Designing a nanobody against a Microbacteriaceae Fe-S oxidoreductase

How does a protein grip a surface where oily and charged groups lie side by side? This site on an Fe-S oxidoreductase from Microbacteriaceae mixes leucines with arginines and acidic residues across its strands and loops. Covering a leucine is generally favorable, but covering a charge strips away water that something must replace.

The target sequence, which may be one domain of the protein, is: MRLGVRWNSREVPHPSVPEPLHSAIHAQEAEHRDAEAWTLTWLEGRAHCRLDALVLVAEQPDGSVSVTSLVGDALSADDDDDDWLT

Our starting binder, a nanobody, is: QVQLQESGGGLEQAGDSLRLSCAASGLTSSDALYGWFRQAPGKEREFVAYIDTKYDYTYYTNSVKGRFTISRDNAKNTVYLQMNSLKPEDTAVYYCARSAEGYIDDDDGYYDYWGQGTQVTVSS

Every structure and outcome here comes from building and assessing computer models, and none is measured. Numbering runs sequentially along each chain and follows no antibody scheme. Each variant is made from the best design so far, the baseline, and compared with it.

The binder's Y57, in CDR2, rests against target R50 and L70. Does Y57H give better affinity than the baseline has? No, predicted affinity is far poorer. The variant has no reliable binding position, so we cannot read its contacts. Perhaps the smaller, more polar ring covers those side chains less well.

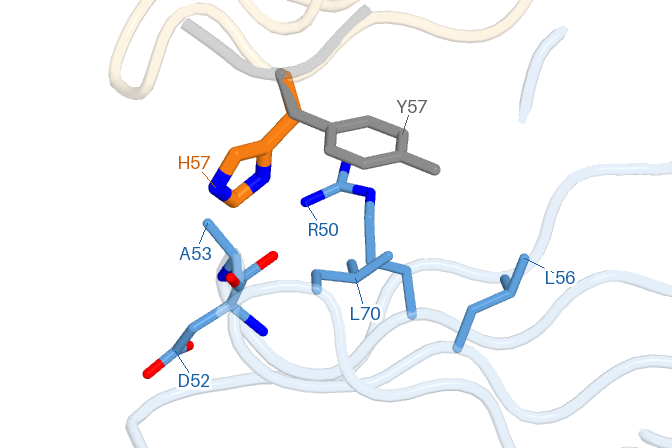
Y57H is laid onto the baseline pose near target R50 and L70, with the old side chain gray, the new one orange and target residues blue. Only one of the repeated predictions is pictured each time, with dashes for its possible hydrogen bonds; the text follows the consensus of the predictions, so the two can differ.

Say we engineer Y50T/D52S into CDR2. Binder Y50 touches target T41 and L43 and hydrogen-bonds to R50, with which binder D52 forms a salt bridge. Gain, loss, or no real change? A large predicted loss, with no dependable model of the complex. Removing two partners of one arginine is a plausible cause, though we cannot divide the blame.

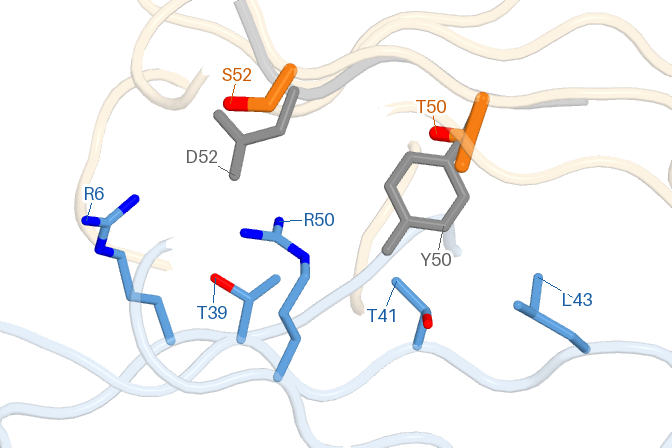
Y50T/D52S is overlaid on the baseline pose beside target T41, L43 and R50.

How does Y57F/D105G compare with the baseline? It removes the hydroxyl from the ring lying on target R50 and L70, along with a CDR3 aspartate that has no steady contact. It falls far short in predicted affinity, and its placement is uncertain. The hydroxyl may matter, or glycine may loosen CDR3.

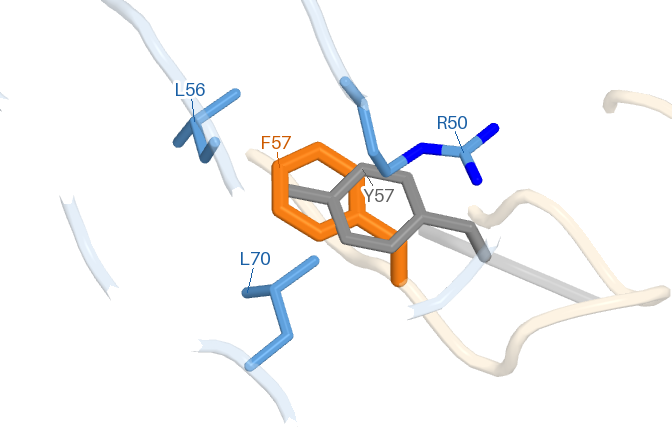
Y57F is shown with target R50, L56 and L70.

Binder Y55, in CDR2, leans on target D52 and hydrogen-bonds to it. Would Y55I hurt the binder's grip? Yes, it is expected to weaken binding greatly. No convincing pose emerges, and we can only infer that a branched aliphatic side chain is a poor substitute for the flat ring.

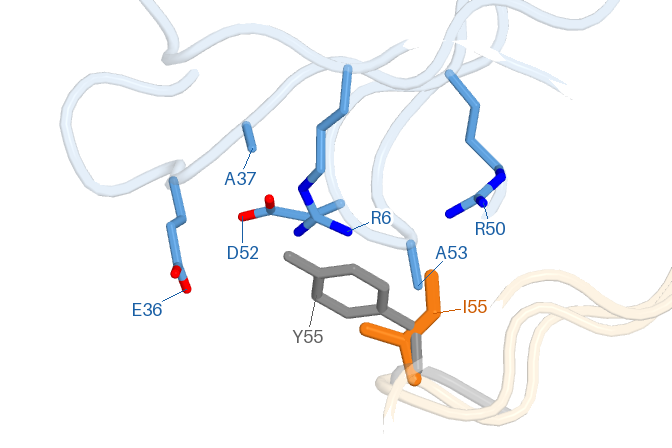
Y55I is superimposed on the baseline pose near target R6, E36 and D52.

Can you tell me whether Y57K/D112N improves affinity? Binder Y57 covers target R50 and L70, while D112, in CDR3, hydrogen-bonds to the backbone of target R2 and L3. No, computed affinity drops sharply, leaving the binding position unresolved. Lysine beside an arginine could be repulsive, but this pair isolates neither substitution.

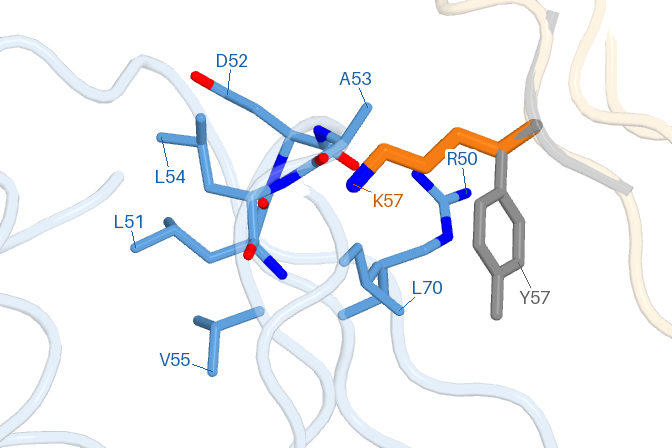
Y57K is placed on the baseline pose near target R50, D52 and L70.

So if we introduce Y55P/Y103L, replacing the CDR2 ring on target D52 and a CDR3 ring on target R6, does binding go down? Yes, it drops steeply in the prediction. There is no trustworthy interface to inspect, but two aromatic surfaces are gone, and proline may also distort CDR2.

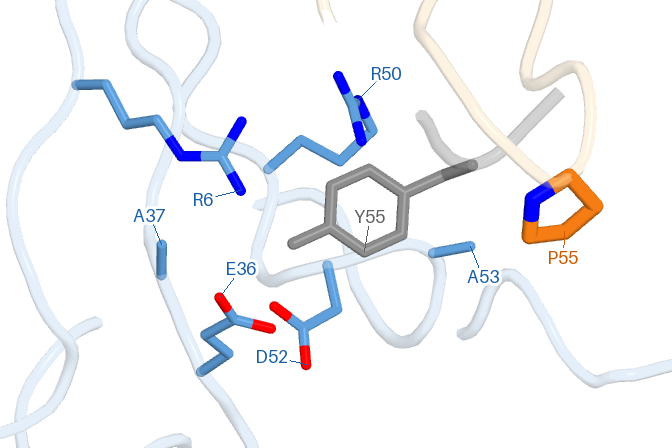
Y55P is overlaid on the baseline pose beside target R6, E36 and D52.

Does Y55Q/I104Y give better affinity than the baseline? Binder Y55 has its hydrogen bond to target D52, and I104, in CDR3, only grazes target V5 and R6. No, predicted affinity is poorer. Q55 hydrogen-bonds to target R50 and D52, and Y104 lies against target R6, but the binder shifts and its K54 loses a salt bridge to target E36. The new contacts apparently fail to repay that disturbance.

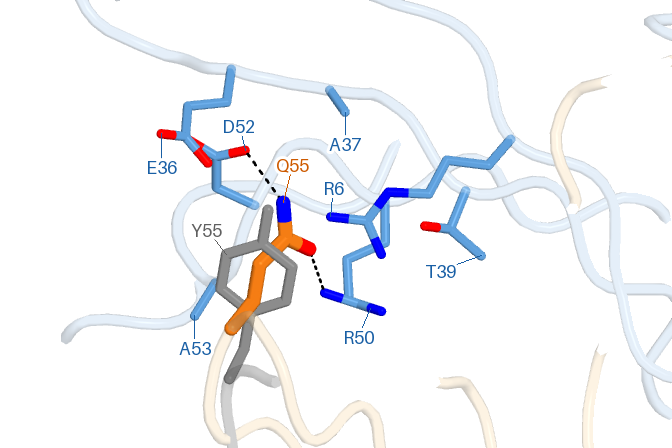
Y55Q is shown among target E36, R50 and D52.

Say we make Y55F/Y110F, removing hydroxyls from the tyrosine bonded to target D52 and from a CDR3 tyrosine touching target R2, G4 and V5. Gain, loss, or no real change? A predicted gain, and this becomes the baseline. F55 gives up the hydrogen bond but contacts target R6, E36 and D52, while F110 keeps only V5. Binder Y57 gains target A53, and binder Y50 leaves target L43. Broader packing at position 55 may explain the gain, though either substitution could be responsible.

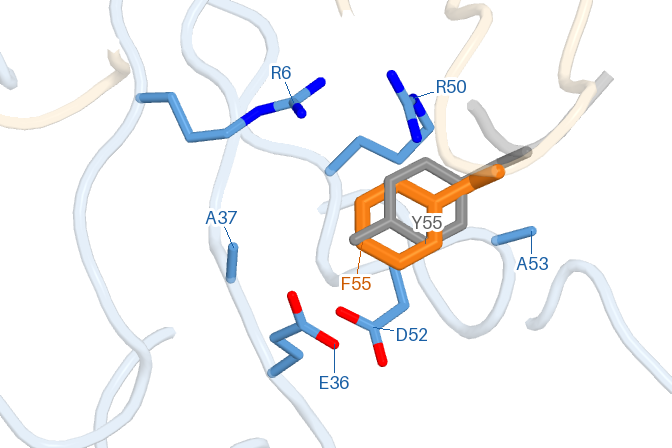
Y55F is shown with target R6, E36 and D52.

Binder L33, in CDR1, sits against target L3 and T39, and K54, in CDR2, pairs with target E36. How does L33Q/K54L compare with the baseline? Its predicted affinity falls far short, and it cannot be placed reliably. Both changes plausibly mismatch their surroundings, putting an amide beside a leucine and a hydrocarbon beside an acid.

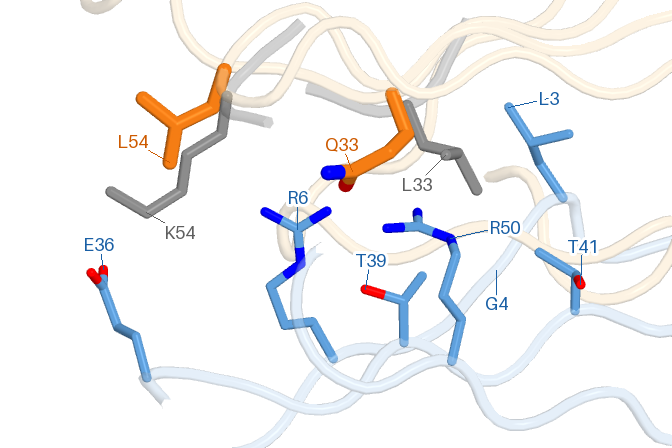
L33Q/K54L is laid onto the baseline pose near target L3, E36 and T39.

Would Y57N/D107Y hurt the grip? Binder Y57 now spans target R50, A53 and L70, while D107, in CDR3, has no lasting contact. Yes, modelled binding is much weaker, with no settled pose. Asparagine probably cannot cover what the ring does, although the CDR3 change may contribute.

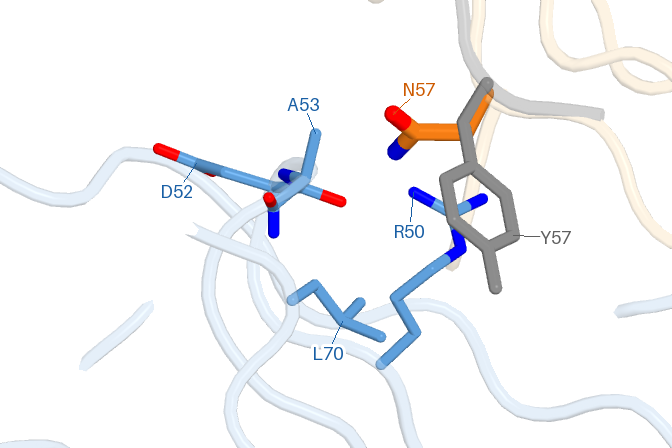
Y57N is superimposed on the baseline pose beside target R50, A53 and L70.

Binder G35, in CDR1, only brushes target L3. Can you tell me whether G35M improves affinity? Yes, predicted affinity improves greatly, and we carry it forward. M35 nestles against target L3 and T41. Binder A97 also reaches L3 and Y50 regains target L43, while binder Y103 and F110 lose target R6 and V5, respectively. This lone substitution earns the credit, probably because flexible, nonpolar methionine fills a space that glycine leaves empty.

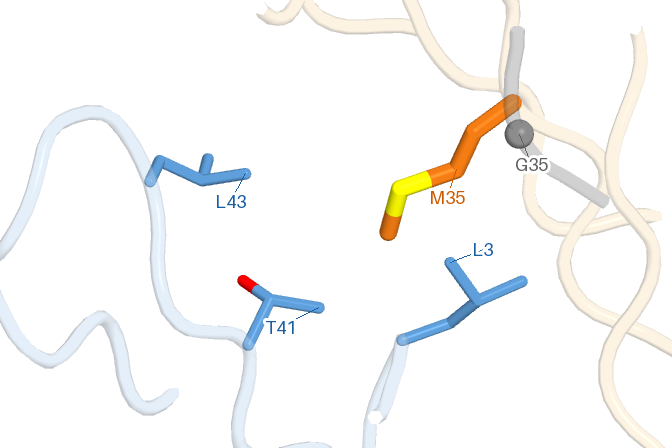
G35M is shown with target L3, T41 and L43.

Binder F55 touches target R6, E36 and D52, and binder D112 lies against target R2 and L3, bonding to the L3 backbone. So if we introduce F55Y/D112Q, does binding go down? Yes, the predicted drop is large. Y55 recovers its hydrogen bond to target D52 and touches A53, but leaves R6 and E36. Q112 holds no steady contact, and binder A97 loses target L3, among other changes. A weaker hold at both places is a likely explanation.

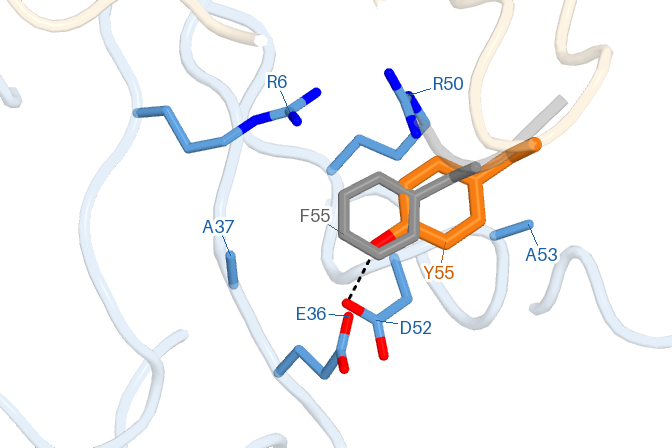
F55Y is shown among target R6, E36, D52 and A53.

Does K54G/F55T give better affinity, when it replaces the lysine paired with target E36 and the ring on target R6, E36 and D52? No, computed affinity is far poorer. The binder shifts, and although T55 hydrogen-bonds to target R50 and touches target D52, G54 finds no stable partner. The new bond seems a poor exchange for a salt bridge and a ring.

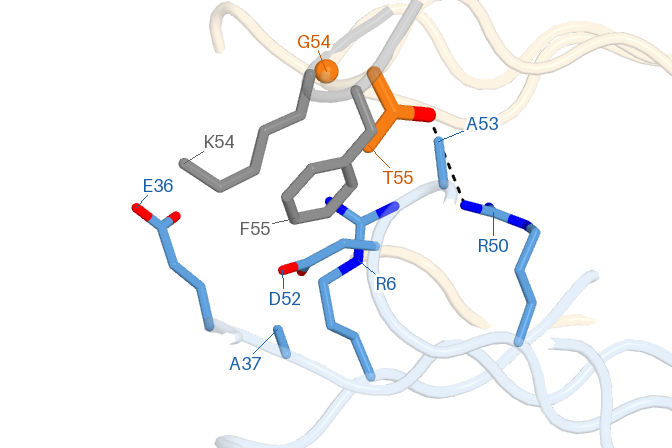
K54G/F55T is shown near target R6, E36, R50 and D52.

Say we put G102L/D112N into CDR3, where G102 has no steady contact and D112 holds target R2 and L3. Gain, loss, or no real change? A predicted gain, and both substitutions join the baseline. L102 lies against target G4 and R6, with backbone hydrogen bonding to R2 and R6. N112 bonds to the backbone of target M1 and L3. Binder Y103 gains target R6 and W7, though F55 loses target E36. CDR3 appears better seated, but neither change is tested alone. Notice that D112N also belongs to the much weaker Y57K/D112N, so a losing pair need not condemn both members.

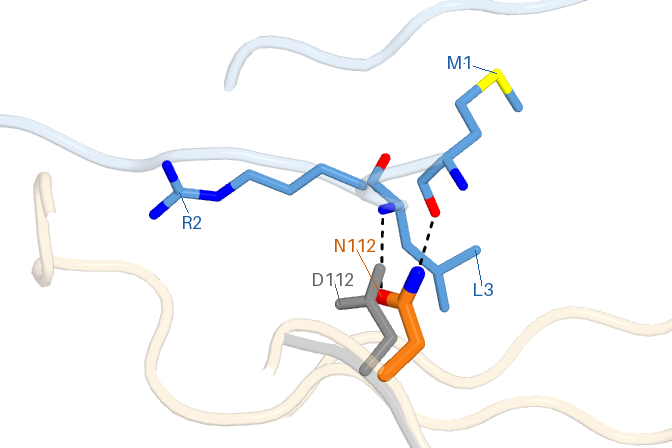
D112N is shown beside target M1, R2 and L3.

How does K54R/Y59R compare with the baseline? In CDR2, K54 pairs with target E36, and Y59 rests on target L43 and H48. It falls far short in predicted affinity, with no credible pose. K54R preserves the charge, so suspicion falls on placing arginine against a leucine, but that remains an inference.

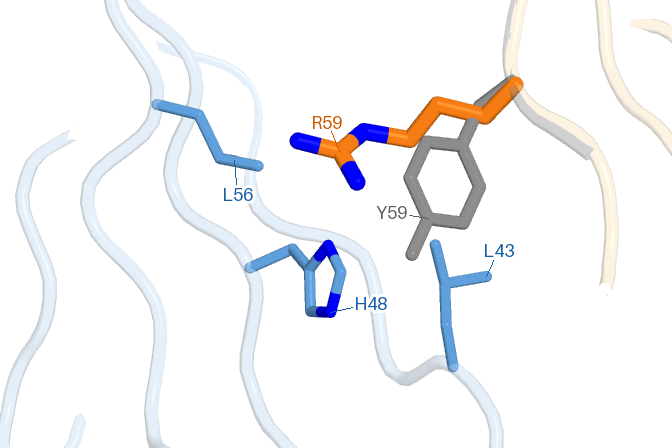
Y59R is overlaid on the baseline pose near target L43, H48 and L56.

Binder D52 now forms salt bridges with target R6 and R50, and binder L102 lies on target G4 and R6. Would D52G/L102Y hurt the grip? Yes, binding is expected to weaken greatly, and the arrangement becomes uncertain. The arginines lose an acidic partner, which is probably costly, and tyrosine may also crowd the space that leucine fits.

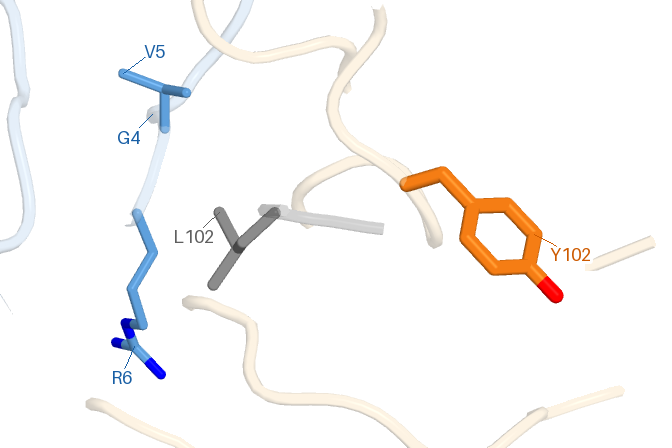
L102Y is placed on the baseline pose beside target G4, V5 and R6.

Can you tell me whether Y50S/F55Y improves affinity? Binder Y50 touches target L43 and hydrogen-bonds to R50, while F55 meets target R6 and D52. No, predicted affinity drops sharply, and no reliable complex emerges. Serine is probably too short to do the tyrosine's work, and the restored hydroxyl at position 55 may add to the cost.

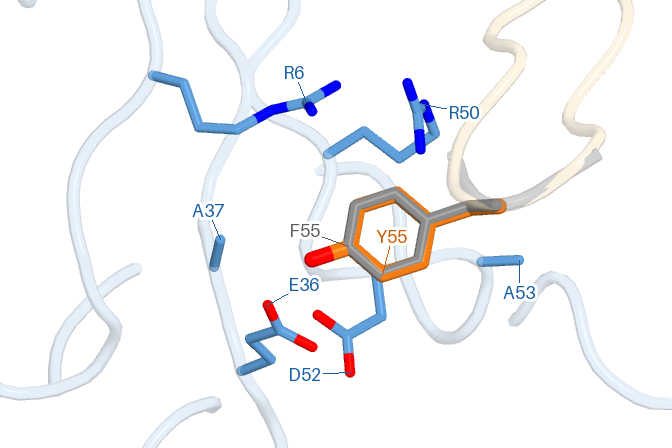
F55Y is laid onto the baseline pose near target R6, E36 and D52.

The best design overall carries G35M/Y55F/G102L/Y110F/D112N and is predicted to bind far better than the start, with a confidently modelled interface. Its sequence is: QVQLQESGGGLEQAGDSLRLSCAASGLTSSDALYMWFRQAPGKEREFVAYIDTKFDYTYYTNSVKGRFTISRDNAKNTVYLQMNSLKPEDTAVYYCARSAELYIDDDDGFYNYWGQGTQVTVSS

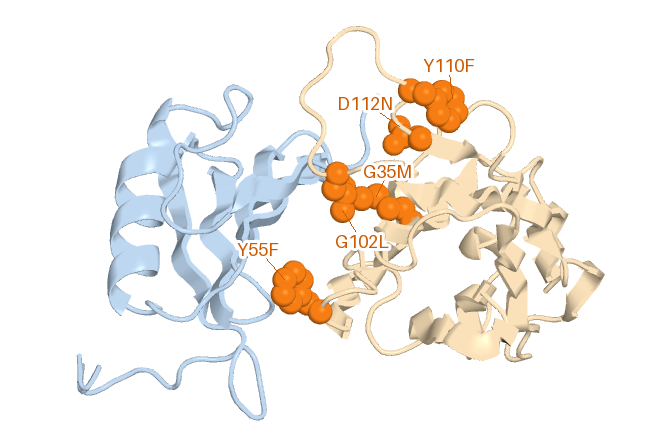
The whole final complex shows the target in pale blue, the binder in pale orange and the side chains that differ from the start as orange spheres.

What, then, does this target want? The predictions favor nonpolar cover for target L3, T41 and L43. Methionine at binder position 35 has the clearest support, with F37, F47, Y50 and Y59 covering the same patch and L33 on nearby target T39. For the charges, they favor an acid at binder position 52 facing target R6 and R50, and lysine at 54 facing target E36, flanked by aromatic rings: tyrosine at 50 and 57 and phenylalanine at 55. In CDR3, they favor leucine at 102 together with asparagine at 112, combining packing with hydrogen bonds along the target's first few residues.

The predictions argue against replacing binder Y57, giving up the ring at 55, shortening Y50, removing the salt bridges, or putting more polar groups against the target's leucines. Much of that evidence comes from paired substitutions, so the firmest warnings concern the rings at binder positions 55 and 57, where a single substitution is enough to cause a large predicted loss.